The target is THY1, a predicted alternative thymidylate synthase from an uncultured Caudovirales phage: MAATLKYIQPDAEEFMIHLARISSDNEDNPEFERLLRYCMREGHWSVFEMVDVVMEIYTSRAISAQILRHRSFHFQEFSQRYAVTSKIELDLPKMRRKGSTNRQGSVEFEDQETQFQMDNKALAPILVAVRAYDDLVKQGVALESARMILPLCVGTRLYMKGTVRDWLHYCRVRMSPHTQQEHREIATDCWNVLSEVLPVTTKAFKKYWMTEEKSAE

The starting design is a minibinder of 68 residues: ESFRPKDELLFYQIFSFELFKEIMNLKDLSKFFEIVDKVAEEISKKGDYDSEEDFAKKVAKKVKKILQ

In silico complex, binder last:
Amino acid sequence: MAATLKYIQPDAEEFMIHLARISSDNEDNPEFERLLRYCMREGHWSVFEMVDVVMEIYTSRAISAQILRHRSFHFQEFSQRYAVTSKIELDLPKMRRKGSTNRQGSVEFEDQETQFQMDNKALAPILVAVRAYDDLVKQGVALESARMILPLCVGTRLYMKGTVRDWLHYCRVRMSPHTQQEHREIATDCWNVLSEVLPVTTKAFKKYWMTEEKSAE
Amino acid sequence: ESFRPKDELLFYQIFSFELFKEIMNLKDLSKFFEIVDKVAEEISKKGDYDSEEDFAKKVAKKVKKILQ
Repeated sequence: MAATLKYIQPDAEEFMIHLARISSDNEDNPEFERLLRYCMREGHWSVFEMVDVVMEIYTSRAISAQILRHRSFHFQEFSQRYAVTSKIELDLPKMRRKGSTNRQGSVEFEDQETQFQMDNKALAPILVAVRAYDDLVKQGVALESARMILPLCVGTRLYMKGTVRDWLHYCRVRMSPHTQQEHREIATDCWNVLSEVLPVTTKAFKKYWMTEEKSAE
Repeated sequence: ESFRPKDELLFYQIFSFELFKEIMNLKDLSKFFEIVDKVAEEISKKGDYDSEEDFAKKVAKKVKKILQ
């Protein structure tokens, strides 16, 4: 998985349920999902701001740039800005065909031979670029200069910290079909981590989310 | 010194065609290029190839066995 849990406070979900019960008549209801969903429907998001979650994310430099634009989060990037060639990993996706219904959407090529030809066409110049980078560095070019030729598919790692409210919003936005596939995959991995540690909360939010989409019709 | 094919893009087009999965699973691209250079030098000294394309294919096949 491209996302792994790094920190959440002990009893985080129990604490949020406790906070939600303070403002509700459902104190003895064993199905706390309805209670949390009620908070979401009524706009009582402060409950979900009382818990932080930290994840480690591995992705490409291209997708990392999109993630970093989520201003409500705090980030700690791994210090790979000046990576030597032995530490470079490639995170190159399939070269997908342009989609017919979404201006920036994509679909896989149906023909496996065509798909492979496009992927091969993409990989070759990447190897040329990384080889040139290796040569420049070995000949004494400063890493800060040489790095300017590295492709966007070079992998990177970061810590991403936000409240449960922030994470729920992020996952909703970036799991949307309008989001680039590689970012949707990251957001899905993040959602799966959240679902493991906050099963009641994520169930509530998914039902809240589905209900809200039907109302917007 | 480093191996220097006349058409570097053609060389790596053949490499990516032959070694796509292996290259995408590499943990150390610097070591990969060292292996390529060593193999290319050995084949170049023997002169056992008919063209730049044939040279690249023979280098790729030998590198593939080393990576497997």

The site centres on a target helix running through Phe116 to Lys138, together with a neighbouring loop around Ile88, Leu90 and Leu92. The helix offers a hydrophobic strip of Leu123, Ala124, Leu127, Val128 and Val130, bordered by the polar Asp119, Asn120, Arg131 and Asp134. The binder's first helix lies along this strip, while its second meets the loop and the region around Arg131. Every structure, and every gain, loss or tie described here, comes from calculation and not from experiment. Each variant is made from, and compared with, the best design so far, called the template.

The first variant changes arginine 4 to tryptophan, leucine 9 to arginine, phenylalanine 20 to tyrosine and phenylalanine 33 to leucine, and it scores below the template. Position 4 trades a salt bridge with the target's Asp135 for packing against Arg131. Arg9 abandons the contacts that leucine made with Ala124 and Pro125, and Leu33 shifts from Val130 and Arg131 to Asp134. New polar links, from the binder's Tyr20 to Asp119 and its Glu8 to Arg131, apparently do not make up for these losses.

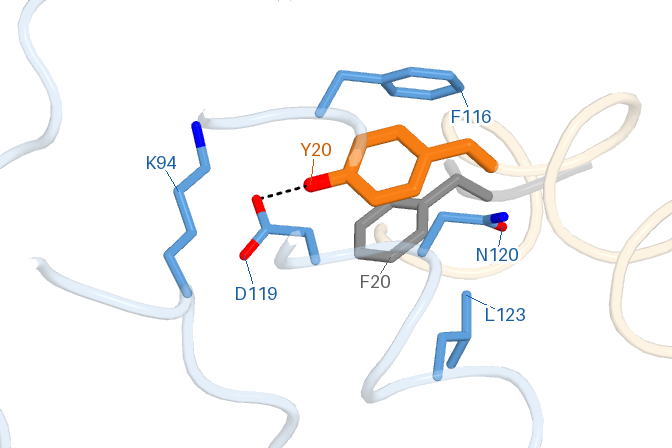
Phenylalanine 20 to tyrosine near the target's Phe116, Asp119 and Leu123, with the old side chain in gray, the new one in orange and target residues in blue. Each close-up shows one of several predicted models, with close polar atoms joined by dashes; some don't hold up in repeat predictions, and the text doesn't count them.

Changing arginine 4 to asparagine, tyrosine 12 to glutamate, phenylalanine 17 to histidine and phenylalanine 20 to methionine gives weaker predicted binding. The salt bridge to Asp135 disappears, although Glu12 forms one with Arg131, and His17 and Met20 keep their predecessors' partners. Glu12 also places a charge against the target's Ala124, Leu127 and Val128, which may be costly, but the four effects cannot be separated.

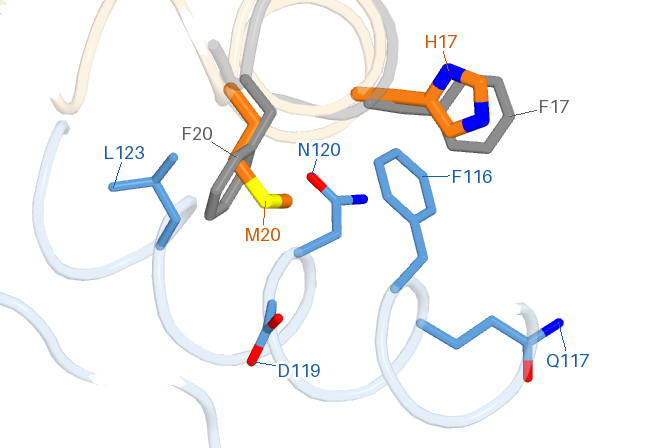
Phenylalanine 20 to methionine and phenylalanine 17 to histidine, with the target's Phe116, Asp119, Asn120 and Leu123.

With tyrosine 12 changed to leucine alone, predicted binding is much weaker. This tyrosine, on the first helix, covers the target's Ala124, Leu127 and Val128 and hydrogen bonds to Arg131, whereas leucine only grazes Asn120 and Ala124. The pose shifts as well: the binder's Phe11 and Phe15 move onto the hydrophobic strip, and Arg4 and Leu9 lose their contacts. A broad ring with a polar tip seems to hold the helix in register in a way that leucine cannot.

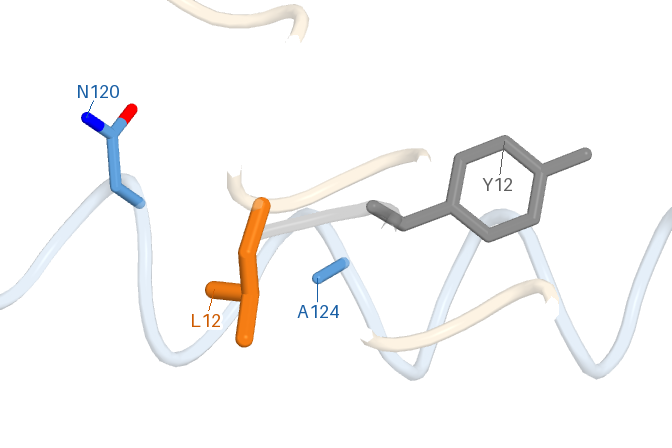
Tyrosine 12 to leucine beside the target's Asn120 and Ala124, with the old binder superposed on the new pose.

A variant combining leucine 9 to alanine, glutamine 13 to glutamate, serine 16 to tyrosine and phenylalanine 33 to tyrosine scores far below the template. In the template, the first three positions line the stretch of target from Asn120 to Pro125, and Phe33 rests on Val130 and Arg131. No reliable placement emerges for the variant, so its contacts cannot explain the result. Crowding by the much larger residue at 16 is one possibility.

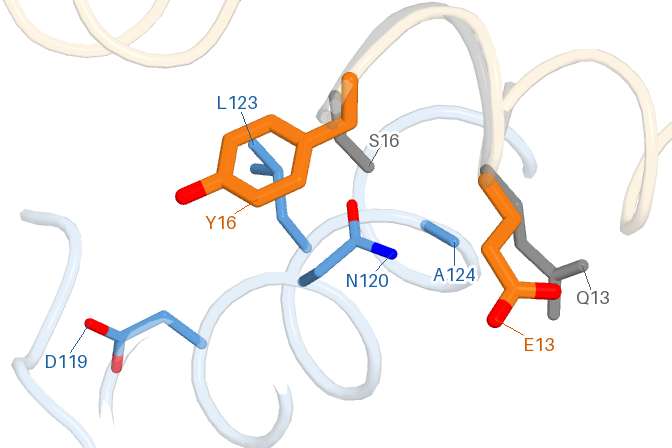
Serine 16 to tyrosine and glutamine 13 to glutamate, with the target's Asp119, Asn120, Leu123 and Ala124.

Phenylalanine 20 to tyrosine, now on its own, scores level with the template, which is retained. The ring still meets the target's Asp119 and Leu123, though it leaves Phe116, and the binder's Met24 loses touch with Leu90. The position evidently tolerates a hydroxyl without profiting from it, which suggests that the first variant's decline involved its other changes.

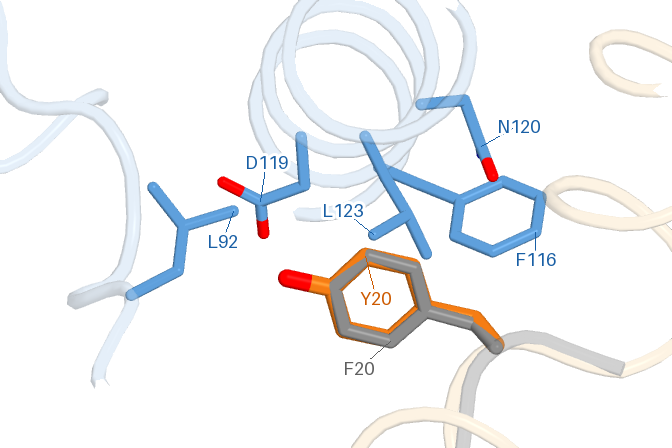
Phenylalanine 20 to tyrosine among the target's Leu92, Phe116, Asp119, Asn120 and Leu123.

Changing serine 16 to alanine gives stronger predicted binding, and this variant becomes the template. Serine hydrogen bonds to the target's Asn120 and touches Leu123. Alanine gives up that bond and sits against Asn120, Leu123 and Ala124, while the binder's Phe20 loses its contact with Phe116. Where two helices approach closely, a methyl group probably suits the largely nonpolar surface better than a hydroxyl, and alanine is also the better helix former.

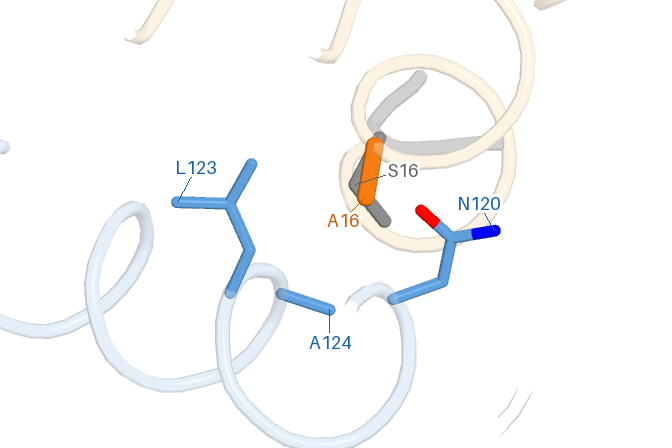
Serine 16 to alanine, facing the target's Asn120, Leu123 and Ala124.

Alanine 16 to lysine, methionine 24 to arginine, serine 30 to threonine and glutamate 34 to proline together make predicted binding much weaker. Lys16 gains hydrogen bonding to Asn120, but Arg24 keeps only Leu92 of the two target leucines that methionine touches. On the second helix, the template's hydrogen bond from Ser30 to Asp134 and its salt bridge from Glu34 to Lys138 both vanish, and Leu29 leaves Ile88. Proline may also distort that helix, so there are several plausible causes.

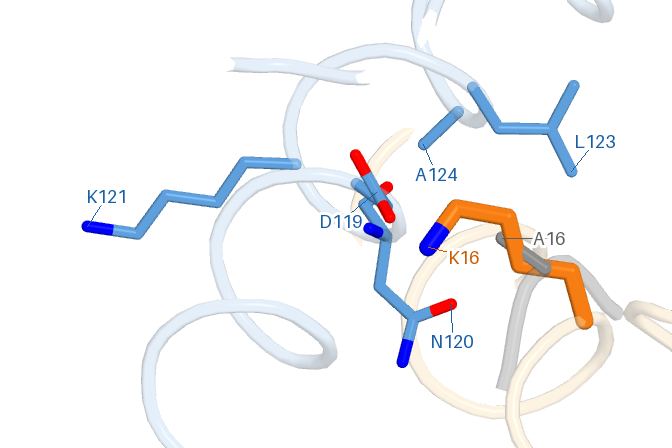
Alanine 16 to lysine, with the target's Asp119, Asn120, Lys121, Leu123 and Ala124.

Leucine 26 to valine leaves the score essentially unchanged and is not adopted. The residue lies in the loop between the binder's first two helices, and either side chain only brushes the target's Glu89, so there is little contact to gain or lose.

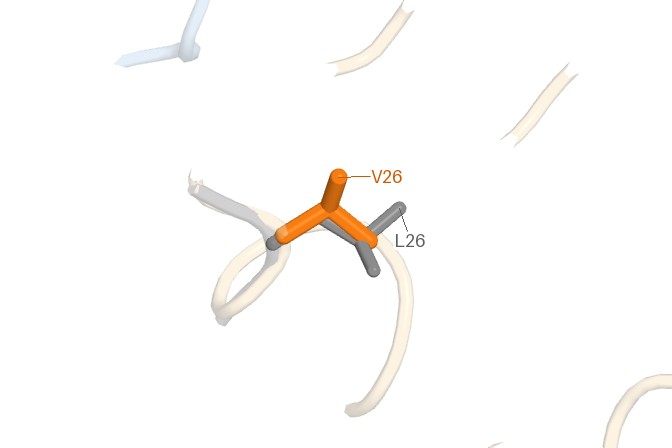
Leucine 26 to valine, with no target residue near enough to be drawn.

In the same loop, aspartate 28 to glutamate scores below the template. Both residues lie against the target's Lys87, so the contacts do not account for the difference. Aspartate often caps the start of a helix, and the longer glutamate may do this less well for the binder's second helix.

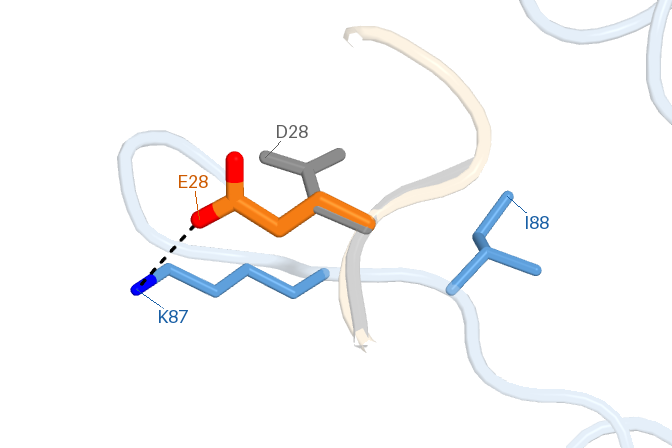
Aspartate 28 to glutamate beside the target's Lys87 and Ile88.

Asparagine 25 to lysine scores above the template and is carried forward alongside Ala16. Neither residue, at the end of the first helix, makes a lasting contact with the target. The gain may be indirect, since lysine favours helices more than asparagine does and a positive charge suits a helix's C-terminal end.

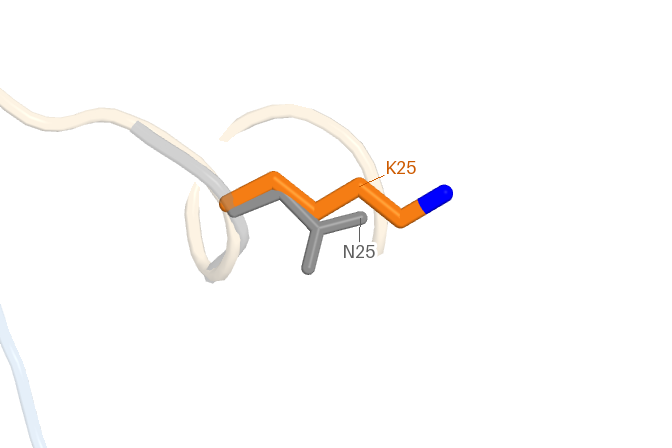
Asparagine 25 to lysine, with no target residue close enough to appear.

Glutamate 1 to glycine has no appreciable effect on predicted binding, and the template stands. The binder's N-terminal residue has no stable partner on the target in either form.

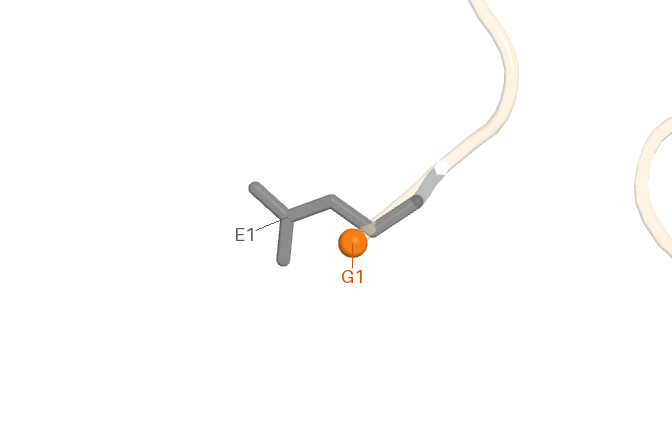
Glutamate 1 to glycine, shown without target residues because none is nearby.

When alanine 16 is changed to tyrosine, the variant scores far below the template. The ring keeps Asn120 and Leu123 and reaches the target's Phe116, and a few contacts appear toward the binder's N-terminus. Further along, however, the binder's Phe20 loses Asp119 and Leu123, and its Ile23 loses Leu127. The bulky side chain appears to wedge the helices apart, gaining contact for itself at its neighbours' expense.

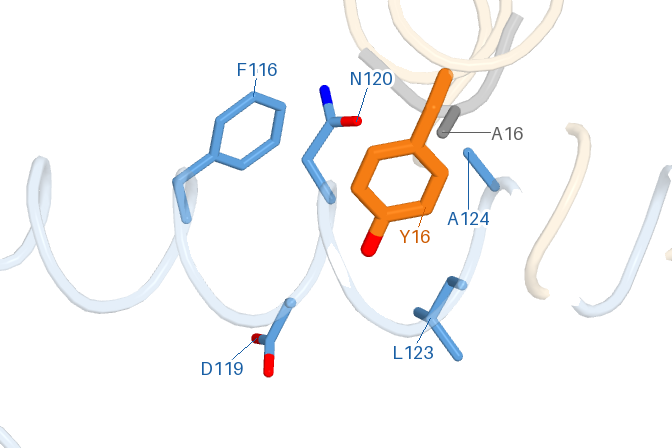
Alanine 16 to tyrosine, with the target's Phe116, Asp119, Asn120, Leu123 and Ala124.

Predicted binding after changing phenylalanine 17 to leucine, phenylalanine 20 to leucine, leucine 29 to phenylalanine and phenylalanine 33 to tyrosine is much weaker. Leu17 still meets Phe116, Phe29 keeps its backbone hydrogen bond with Ile88 and extends to Leu127, and Tyr33 bonds to the backbone of Leu127. Yet Leu20 loses Asn120 and Leu123, Met24 loses Leu90, and Ser30 no longer bonds to Asp134. Shrinking one side chain while enlarging others may upset the fit, although no single change can be blamed.

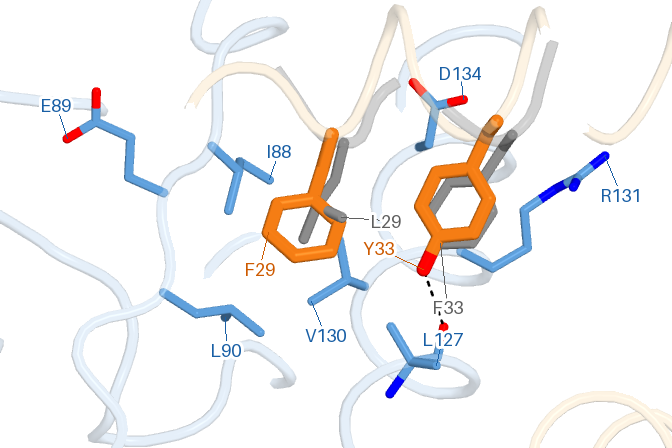
Leucine 29 to phenylalanine and phenylalanine 33 to tyrosine, with the target's Ile88, Leu90, Leu127, Val130 and Arg131.

Another variant changes alanine 16 to threonine, phenylalanine 17 to lysine, lysine 25 back to asparagine and phenylalanine 33 to leucine, and it scores far below the template. Thr16 restores a hydrogen bond to Asn120 and Lys17 stays against Phe116, but Leu33 slips from Val130 toward Asp134. The hold on the target's loop also loosens, as Met24 leaves Leu90, Asp28 leaves Lys87 and Leu29 loses its backbone bond with Ile88. These losses, along with the removal of both earlier gains, could explain the drop.

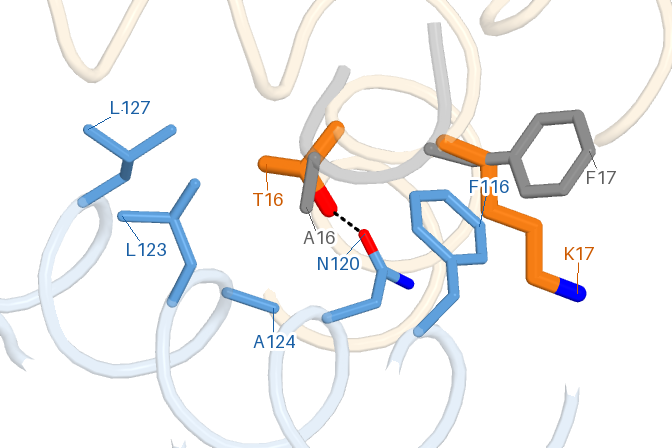
Alanine 16 to threonine and phenylalanine 17 to lysine, with the target's Phe116, Asn120, Leu123 and Leu127.

Changing phenylalanine 15 to leucine, phenylalanine 17 to arginine, alanine 40 to glycine and phenylalanine 55 to leucine yields stronger predicted binding, and all four changes enter the template. Only position 17 touches the target, where arginine lies against Phe116 as phenylalanine did, a pairing that can benefit from attraction between a cation and an aromatic ring. The binder's Leu9 loses Pro125 and its Ala16 loses Asn120, so the contacts do not explain the gain. It could equally arise within the binder, whose three helices are all altered.

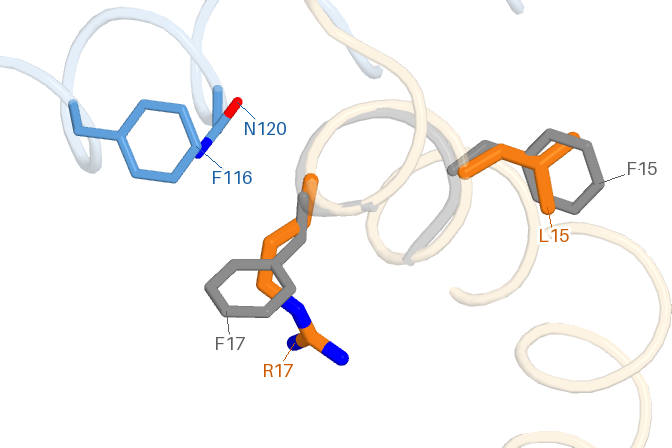
Phenylalanine 17 to arginine and phenylalanine 15 to leucine, with the target's Phe116 and Asn120.

With alanine 16 changed to methionine, phenylalanine 20 to leucine, methionine 24 to tryptophan and phenylalanine 33 to leucine, predicted binding is much weaker. In the template these positions cover the target's Leu123, its loop leucines and Val130. The variant has no dependable modelled pose, so new contacts cannot be read, but resizing so many interface residues at once plausibly spoils the fit.

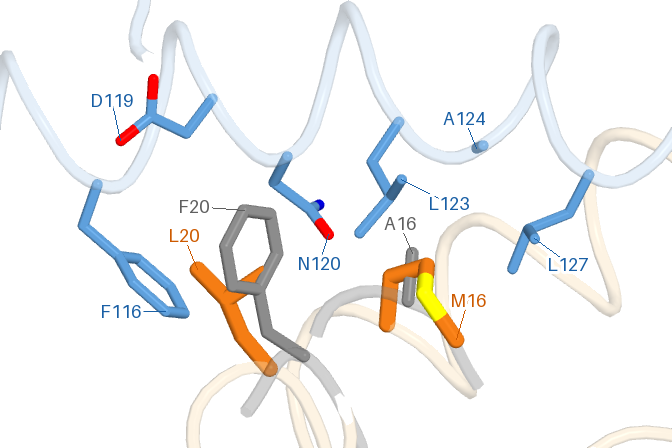
Alanine 16 to methionine and phenylalanine 20 to leucine, with the target's Phe116, Asp119, Asn120, Leu123, Ala124 and Leu127.

Isoleucine 14 to valine scores on a par with the template and is not kept. Although it belongs to the first helix, this position makes no sustained contact with the target, and the loss of a methyl group seems to matter little.

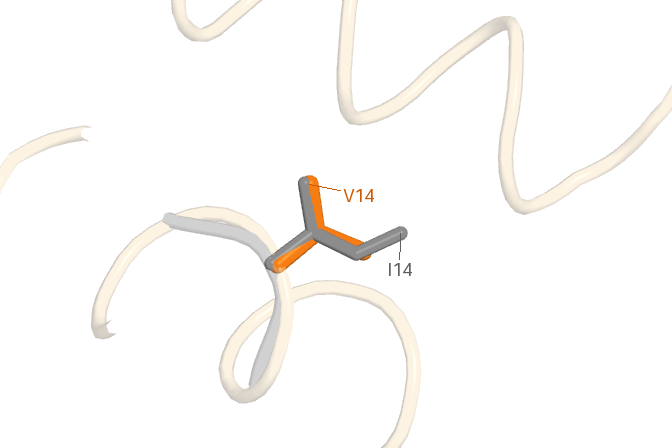
Isoleucine 14 to valine, with no target residue within drawing range.

The best design overall therefore carries Leu15, Ala16, Arg17, Lys25, Gly40 and Leu55. It scores far above the starting design, and its interface is predicted with confidence.

Its sequence is: ESFRPKDELLFYQILARELFKEIMKLKDLSKFFEIVDKVGEEISKKGDYDSEEDLAKKVAKKVKKILQ

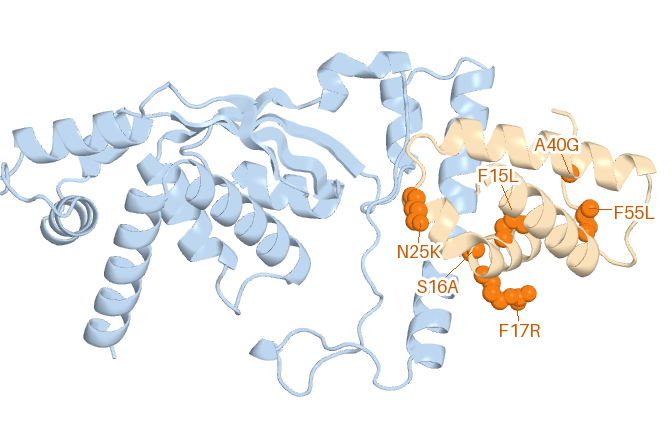
The whole final complex, with the target in pale blue, the binder in pale orange and the side chains that differ from the start as orange spheres.

The predictions favour a binder that lays a helix closely along the target's hydrophobic strip. The clearest preferences are for tyrosine at binder position 12, covering Leu127 and Val128 while bonding to Arg131, and for a small nonpolar residue at 16, facing Leu123 and Ala124. Position 20 accepts phenylalanine or tyrosine over Asp119 and Leu123, and position 17 can meet Phe116 with arginine as well as with a ring. In the best model, the hydrophobic Ile23, Met24, Leu29 and Phe33 extend the interface across Leu127, Val130 and the target's loop, where Leu29 also bonds to the backbone of Ile88. Ser30, Glu34 and Asp37 supply polar partners for the target's Asp134, Lys138 and Arg131, respectively. These latter positions are not tested singly, so their roles are less certain.

The predictions argue against bulk at 16, leucine at 12 and glutamate in place of Asp28. Every variant that replaces Phe33 also scores lower, though always in company with other changes. An added hydrogen bond is no assurance of a better score when nearby packing is lost, whereas a residue away from the interface, such as Lys25, can strengthen predicted binding without touching the target.